Researcher: The target is a toxin of the RelE/ParE family, from a type II toxin-antitoxin system in Parasutterella, and the binder is a 63-residue minibinder.

Target sequence: MDKVKTSLIEAEKGSQLFEIEFANQKALDELVMLPTAIRAKCFYLLERMKVDGPNLGEPFTKKIAGTGSLFEIRAKALEGIGRCIYCVCVQKRIVILHSFVKKTQKTPAKNLEIALKRYKEFINDNY

Starting binder: EYEVVAERRDGVWHVRARLRDPDGADAVLTFSLPDLYGLTPEDVELVARYFAEDFRRRRRRRR

Computed backbone of the complex, before any changes:
């Protein structure tokens, strides 16, 4: 019994600085419908962000150039690469806008358009 | 290589992962996941695996 050393990871405890929100039900549904390993990687990264903050850095997060306000989570897993576009709002809120699987580099502009639309709708509803 | 025990209470998954490390002492990782999405036990196990892998990576860097 006394031979097992116990240690806690820094992501453990209720001492979190940020909260995760979803812009709307569609944003939540998209994350839930990701392939299983990608979805789990997203949940892991979101839990880290609650404690370590929204800017985990590459390879996990990256600012989306040209948007000013949007970032993406890059969730690499067995089934491929998941992307979750999010913003950081006042009062330490991380808002998930749009999630999808990127198997090729074909249509990043369409996914960005969806995220931007939801961002503007979210801001209008809350301001 | 690791054991995961997860229990759902009051809309929250309480997770405990024991990592067996042949080169060092065993470690226990604990965390909570809100069940906002209908997480399955399989989802919870995969999340725990990601935390365990991150913990081992940090431990190896200190060697």
């Amino acid at each position: 019994m006394d031979k097992v050393k116990t240690s806690l990871i820094e992501a453990e405890k209720g001492s979190q600085l940020f909260e995760i929100e979803f812009a709307n039900q569609k944003a939540l549904d998209e994350l839930v419908m990701l392939p299983t390993a990608i979805r789990a990687k997203c949940f892991y990264l979101l839990e880290r962000m609650k404690v370590d903050g929204p800017n985990l850095g590459e390879p996990f997060t990256k600012k989306i150039a040209g948007t000013g306000s949007l970032f993406e989570i890059r969730a690499k897993a067995l089934e491929g690469i998941g992307r979750c576009i999010y913003c950081v709002c006042v009062q330490k809120r991380i808002v998930i806008l749009h999630s999808f699987v990127k198997k090729t580099q074909k249509t990043p502009a369409k996914n960005l358009e969806i995220a931007l639309k939801r961002y503007k709708e979210f801001i209008n509803d809350n301001y | 290589e690791y054991e995961v025990v997860a229990e759902r209470r009051d809309g929250v998954w309480h997770v405990r992962a024991r990592l067996r490390d042949p080169d060092g002492a065993d470690a226990v990782l604990t965390f909570s996941l809100p069940d906002l999405y209908g997480l399955t036990p399989e989802d919870v196990e995969l999340v725990a695996r990601y935390f365990a892998e991150d913990f081992r990576r940090r431990r190896r860097r200190r060697r």

What is the site like?

Modeller: It centres on a target helix where A40, F43 and Y44 offer a hydrophobic surface among the charged R39, K41, E47 and R48, with F22 on a nearby strand. The binder meets it with its helix, a loop and its third strand. All structures and binding changes here come from computation, with nothing measured in the lab.

Researcher: The first variant combines D23R, L29I, T30P and V47I. The binder's helix residue V47 rests on the target's A40 and Y44, while the others have no steady contact. Does affinity go up or down?

Modeller: Up, by prediction, so this becomes the parent sequence, the best design so far and the base for further mutations. I47 also reaches the target's F43, P30 meets its I9, and I29 grazes I9. As the pose shifts, the binder's F31 replaces L33 against the target's E47, and binder L39 meets target R39. Isoleucine's extra carbon may fill the hydrophobic patch better, but no mutation can be credited alone.

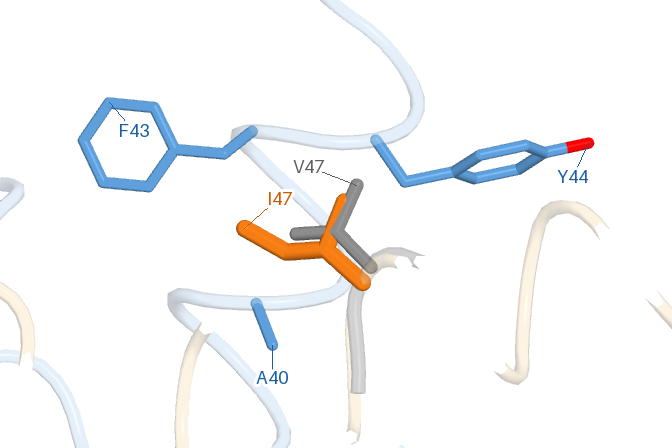
V47I beside the target's A40, F43 and Y44, with the old side chain gray, the new one orange and target residues blue. Throughout, dashed lines are the polar contacts of just the one model drawn; a bond that most other predictions lack is treated as absent in the text.

Researcher: Next come P30T and I47V, giving up the residues that touch the target's I9 and F43, plus R61E at a helix position with no steady contact. Should I worry about binding?

Modeller: Yes, it is predicted to worsen, so the parent sequence stays. V47 misses F43, T30 only brushes the target's L8, and the binder's F31 and L39 lose their recent gains. That suggests I47, P30 or both are useful, though R61E could also contribute.

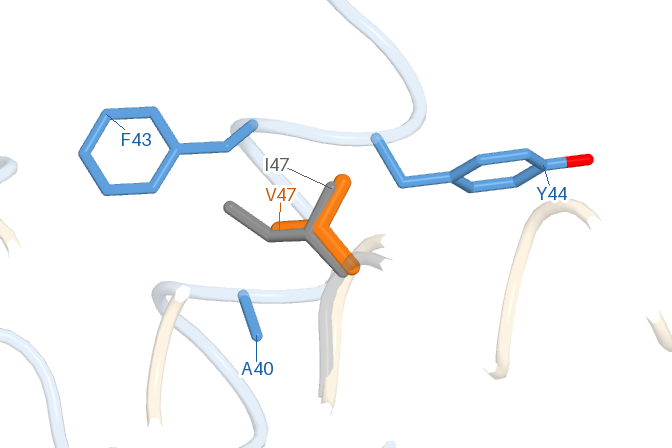
I47V with the target's A40, F43 and Y44.

Researcher: The binder's D54, in the helix, lies against the target's Y44. Is D54H bad news?

Modeller: No, the prediction is neutral, and D54 stays. Histidine also lies against Y44, and the binder's F51 gains contact with the target's R48. Either side chain apparently serves beside that ring.

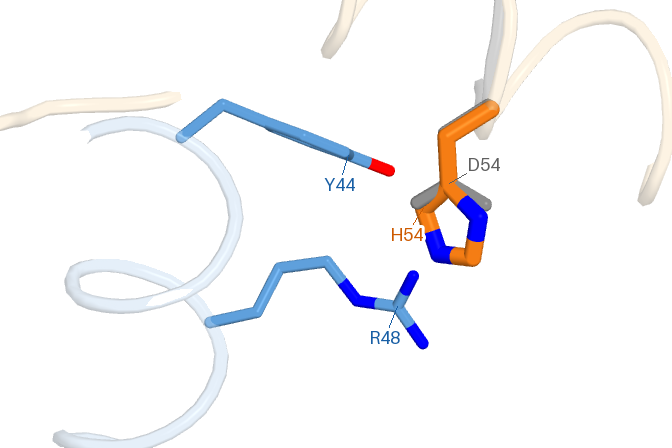
D54H with the target's Y44 and R48.

Researcher: The binder's helix residue Y50 hydrogen-bonds to the backbone of the target's A37 and touches A40, K41 and Y44. Would Y50N compromise the hold?

Modeller: Unlikely; the modelled hold tightens, and this is the new parent sequence. N50 hydrogen-bonds to K41 and still touches K41 and Y44, although the A37 and A40 contacts go, as does binder L39's contact with target R39. A compact amide may suit the lysine better and let the helix settle differently.

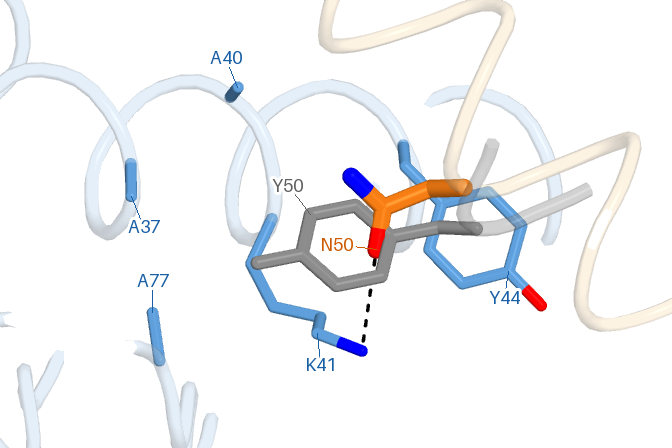
Y50N with the target's A37, A40, K41, Y44 and A77.

Researcher: In this parent sequence, the binder's D54 both touches and hydrogen-bonds to the target's Y44. What would you expect D54H to do now?

Modeller: Probably nothing to binding, so D54 remains. Histidine keeps both interactions, which suggests that a polar partner for the tyrosine hydroxyl need not be negatively charged.

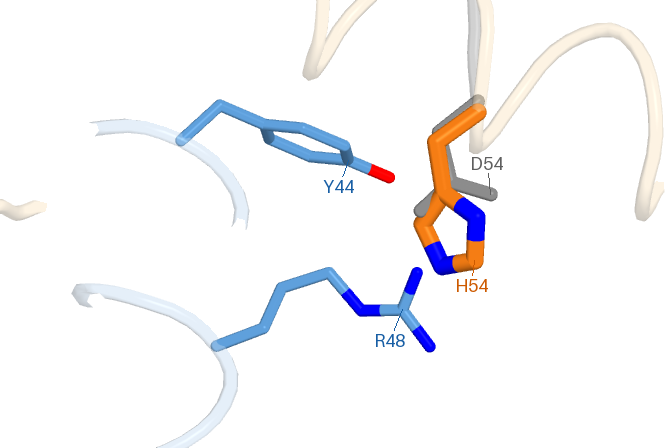
D54H, in the N50 background, with the target's Y44 and R48.

Researcher: The binder's loop residue L36 just grazes the target's L28. Which way does L36R push affinity?

Modeller: Up, in the prediction, and R36 joins the parent sequence. The pose shifts, yet arginine only grazes L28 too, so the contacts don't explain the gain. A charged side chain may simply suit a largely exposed position.

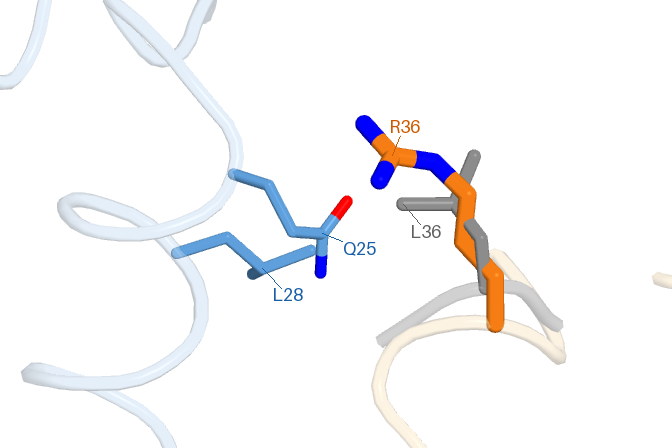
L36R with the target's Q25 and L28.

Researcher: The binder's A17, on the second strand, and its loop residues D26 and D35 have no steady target contact. Should I fear that A17V, D26P and D35L together wreck binding?

Modeller: No, they are predicted to enhance it, and all three carry forward. None gains a steady contact, so the effect is presumably indirect. Valine favors strands and proline stiffens loops, which might steady the fold, but their contributions can't be separated from that of D35L.

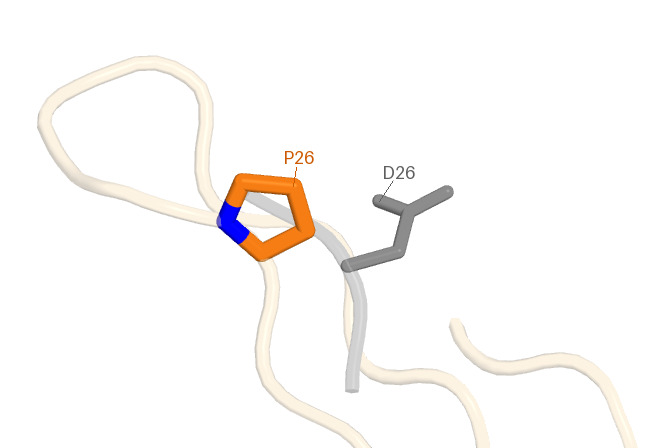
D26P, with no target residue close enough to be drawn.

Researcher: E42 sits in the binder's helix without a steady target contact. Is E42A bad news?

Modeller: No, it computes as neutral, and the parent sequence keeps E42. Alanine makes no steady contact either, so that charge seems dispensable.

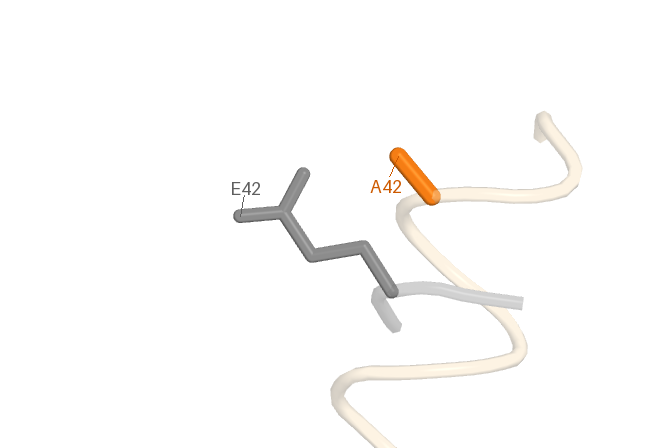
E42A, with no target residue near enough to show.

Researcher: The binder's loop residue A25 also lacks a steady partner. Would A25E loosen the hold?

Modeller: Unlikely; the predicted hold stays about the same, and A25 is retained. In a shifted pose, E25 touches the target's K5, but without a salt bridge. A contact so far from the central patch may be worth little.

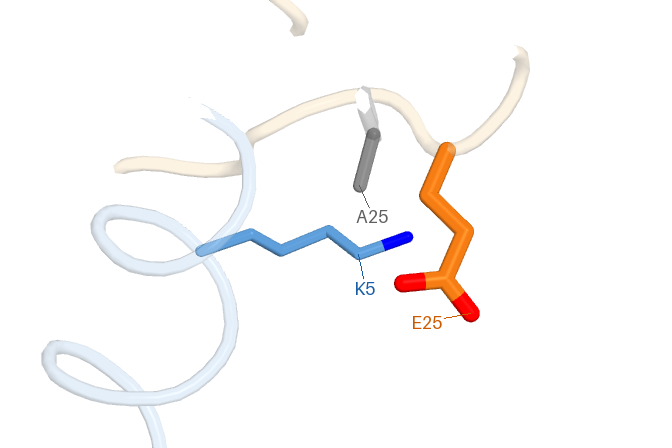
A25E with the target's K5, the old binder laid onto the new pose.

Researcher: By now the binder's P30, on the third strand, has no steady target contact. What would you expect from P30K?

Modeller: Probably no change in binding, so P30 stays. Lysine only skims the target's E10. Proline evidently isn't essential in this background, which hints that I47 mattered more earlier, without proving it.

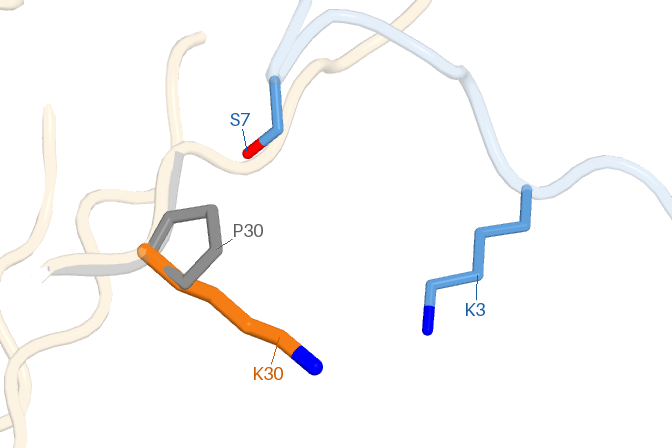
P30K with the target's K3 and S7, the old binder laid onto the new pose.

Researcher: Consider V5M, P30V, L39Q and F51M together. The binder's loop residue L39 touches the target's F43, and its helix residue F51 touches Y44 and E47. The strand residues V5 and P30 have no steady contact. Up or down for affinity?

Modeller: Down, by prediction, and none is kept. Q39 still touches F43 and hydrogen-bonds to the target's R39, while M51 keeps the same neighbours. The binder's D54 and R58 even gain salt bridges to the target's R48 and D52, respectively. Perhaps these don't repay the loss of leucine and a rigid ring against aromatic residues, though V5M or P30V could also be responsible.

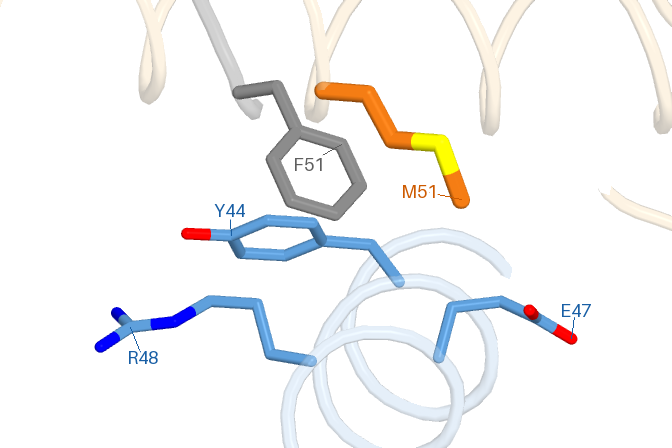
F51M with the target's Y44, E47 and R48.

Researcher: The binder's helix residue R57 has no steady target contact. Should R57Q worry me?

Modeller: No, it seems to leave predicted binding alone, and R57 stays. Glutamine finds no steady partner either, so the position probably contributes little.

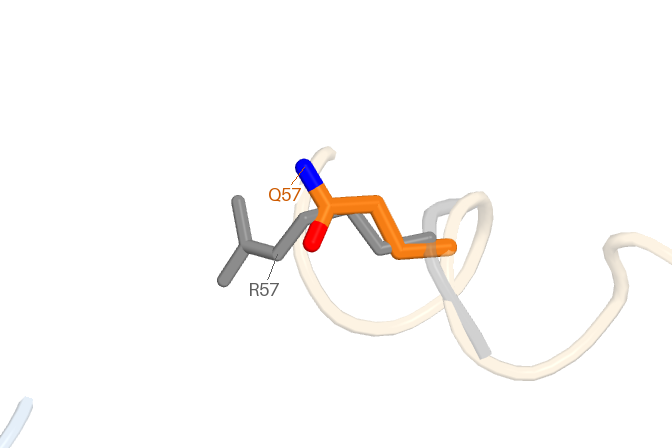
R57Q, the old binder laid onto the new pose, with no target residue close enough to be drawn.

Researcher: On the third strand, the binder's S32 makes a backbone hydrogen bond to the target's K50. Is S32T bad news?

Modeller: No, the modelled effect is neutral, and S32 remains. Threonine loses that bond and only brushes the target's E47 and K50, so the bond is probably not decisive.

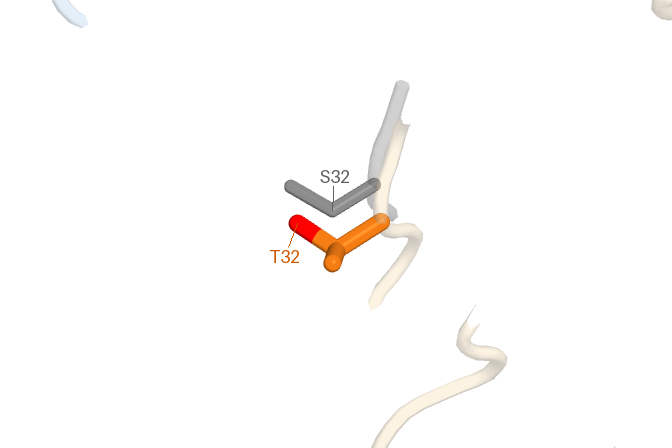
S32T, with no target residue near enough to show.

Researcher: The binder's R58, late in the helix, sits near the target's R48, another positive charge. Would R58K compromise the hold?

Modeller: Unlikely; the computed hold is about the same, and the parent sequence is unchanged. Lysine leaves a positive charge beside R48, so any repulsion presumably persists.

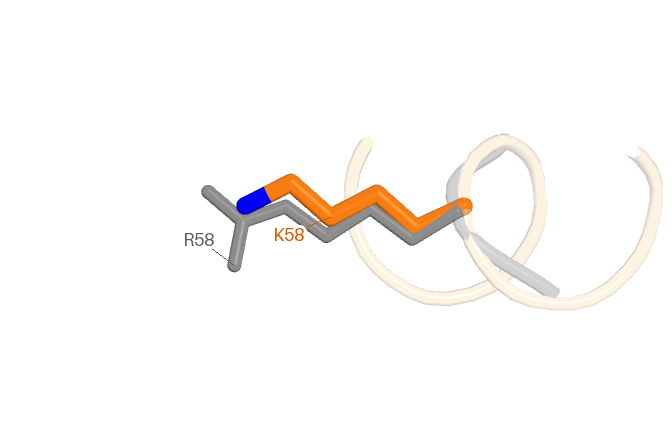
R58K, the old binder laid onto the new pose, with no target residue close enough to be drawn.

Researcher: Take F31M, R36S, Y37Q and L39F together. The binder's strand residue F31 touches the target's E47. In the loop, R36 grazes the target's L28, Y37 lies against F22, L28 and F43, and L39 touches F43. What would you expect?

Modeller: Probably much weaker binding, so the parent sequence stands. The prediction finds no reliable placement, leaving no new contacts to describe. Glutamine lacks tyrosine's broad ring for covering that hydrophobic cluster, and phenylalanine might crowd F43, but the loss can't be assigned to one mutation.

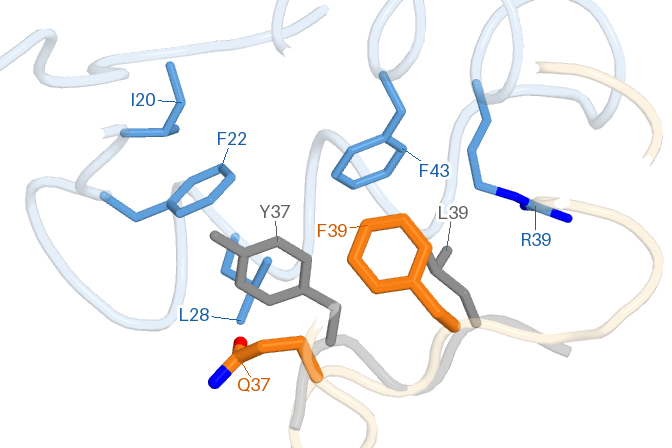
Y37Q and L39F with the target's I20, F22, L28, R39 and F43, the variant laid onto the earlier design's pose.

Researcher: The binder's E7, R16 and R18, on its first two strands, have no steady target contact. Do E7S, R16H and R18E push affinity up or down?

Modeller: Neither direction, the prediction suggests, and they aren't kept. The pose shifts, but none gains a steady contact, so these positions appear tolerant.

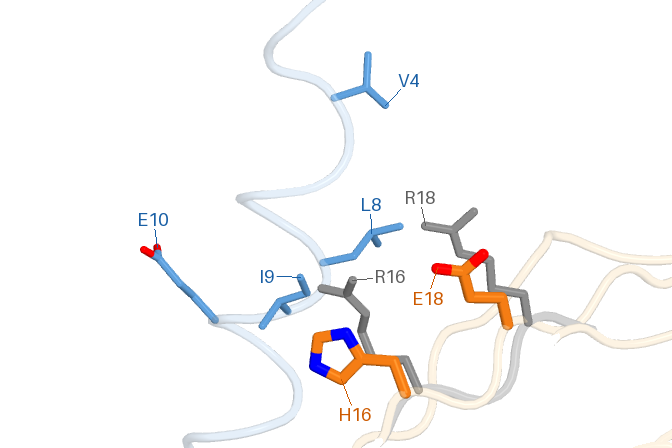
R16H and R18E with the target's V4, L8, I9 and E10.

Researcher: Which design comes out best overall?

Modeller: The one carrying A17V, D23R, D26P, L29I, T30P, D35L, L36R, V47I and Y50N. It is predicted to bind far better than the start, with a confidently modelled interface.

Final binder: EYEVVAERRDGVWHVRVRLRDPRGAPAVIPFSLPLRYGLTPEDVELIARNFAEDFRRRRRRRR

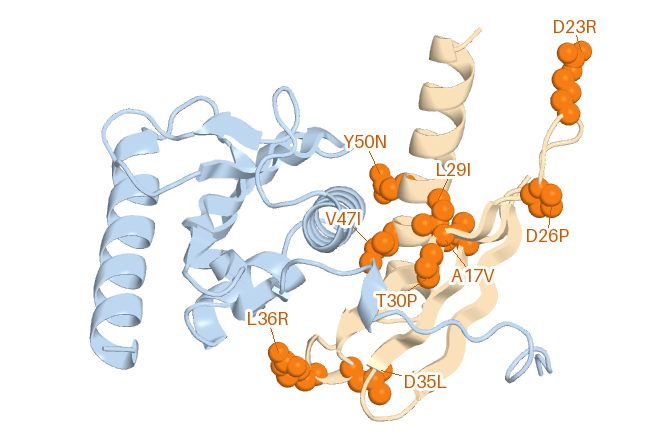
The whole final complex, with the target pale blue, the binder pale orange and side chains that differ from the start as orange spheres.

Researcher: So what does this target want from a binder?

Modeller: The predictions favor hydrophobic cover for its aromatic residues. The binder's I47 spans the target's A40, F43 and Y44, its Y37 covers F22, L28 and F43, and its L39 adds to F43. Binder F51 lies against the target's Y44 and E47, with F31 and L33 also against E47. Support for these choices comes from contacts and combined mutations, so their individual worth is uncertain.

Around that core, the predictions favor polar side chains. Single mutations support asparagine over tyrosine at binder position 50, facing the target's K41, and arginine over leucine at 36. Aspartate or histidine at 54 can pair with the target's Y44, and binder D43 keeps a salt bridge to target R39, though it is never varied.

Avoid replacing several hydrophobic core residues at once with smaller, more polar or more flexible ones, and don't count on extra salt bridges to compensate. Most peripheral swaps change little, although mutations without direct contacts can still improve predicted binding.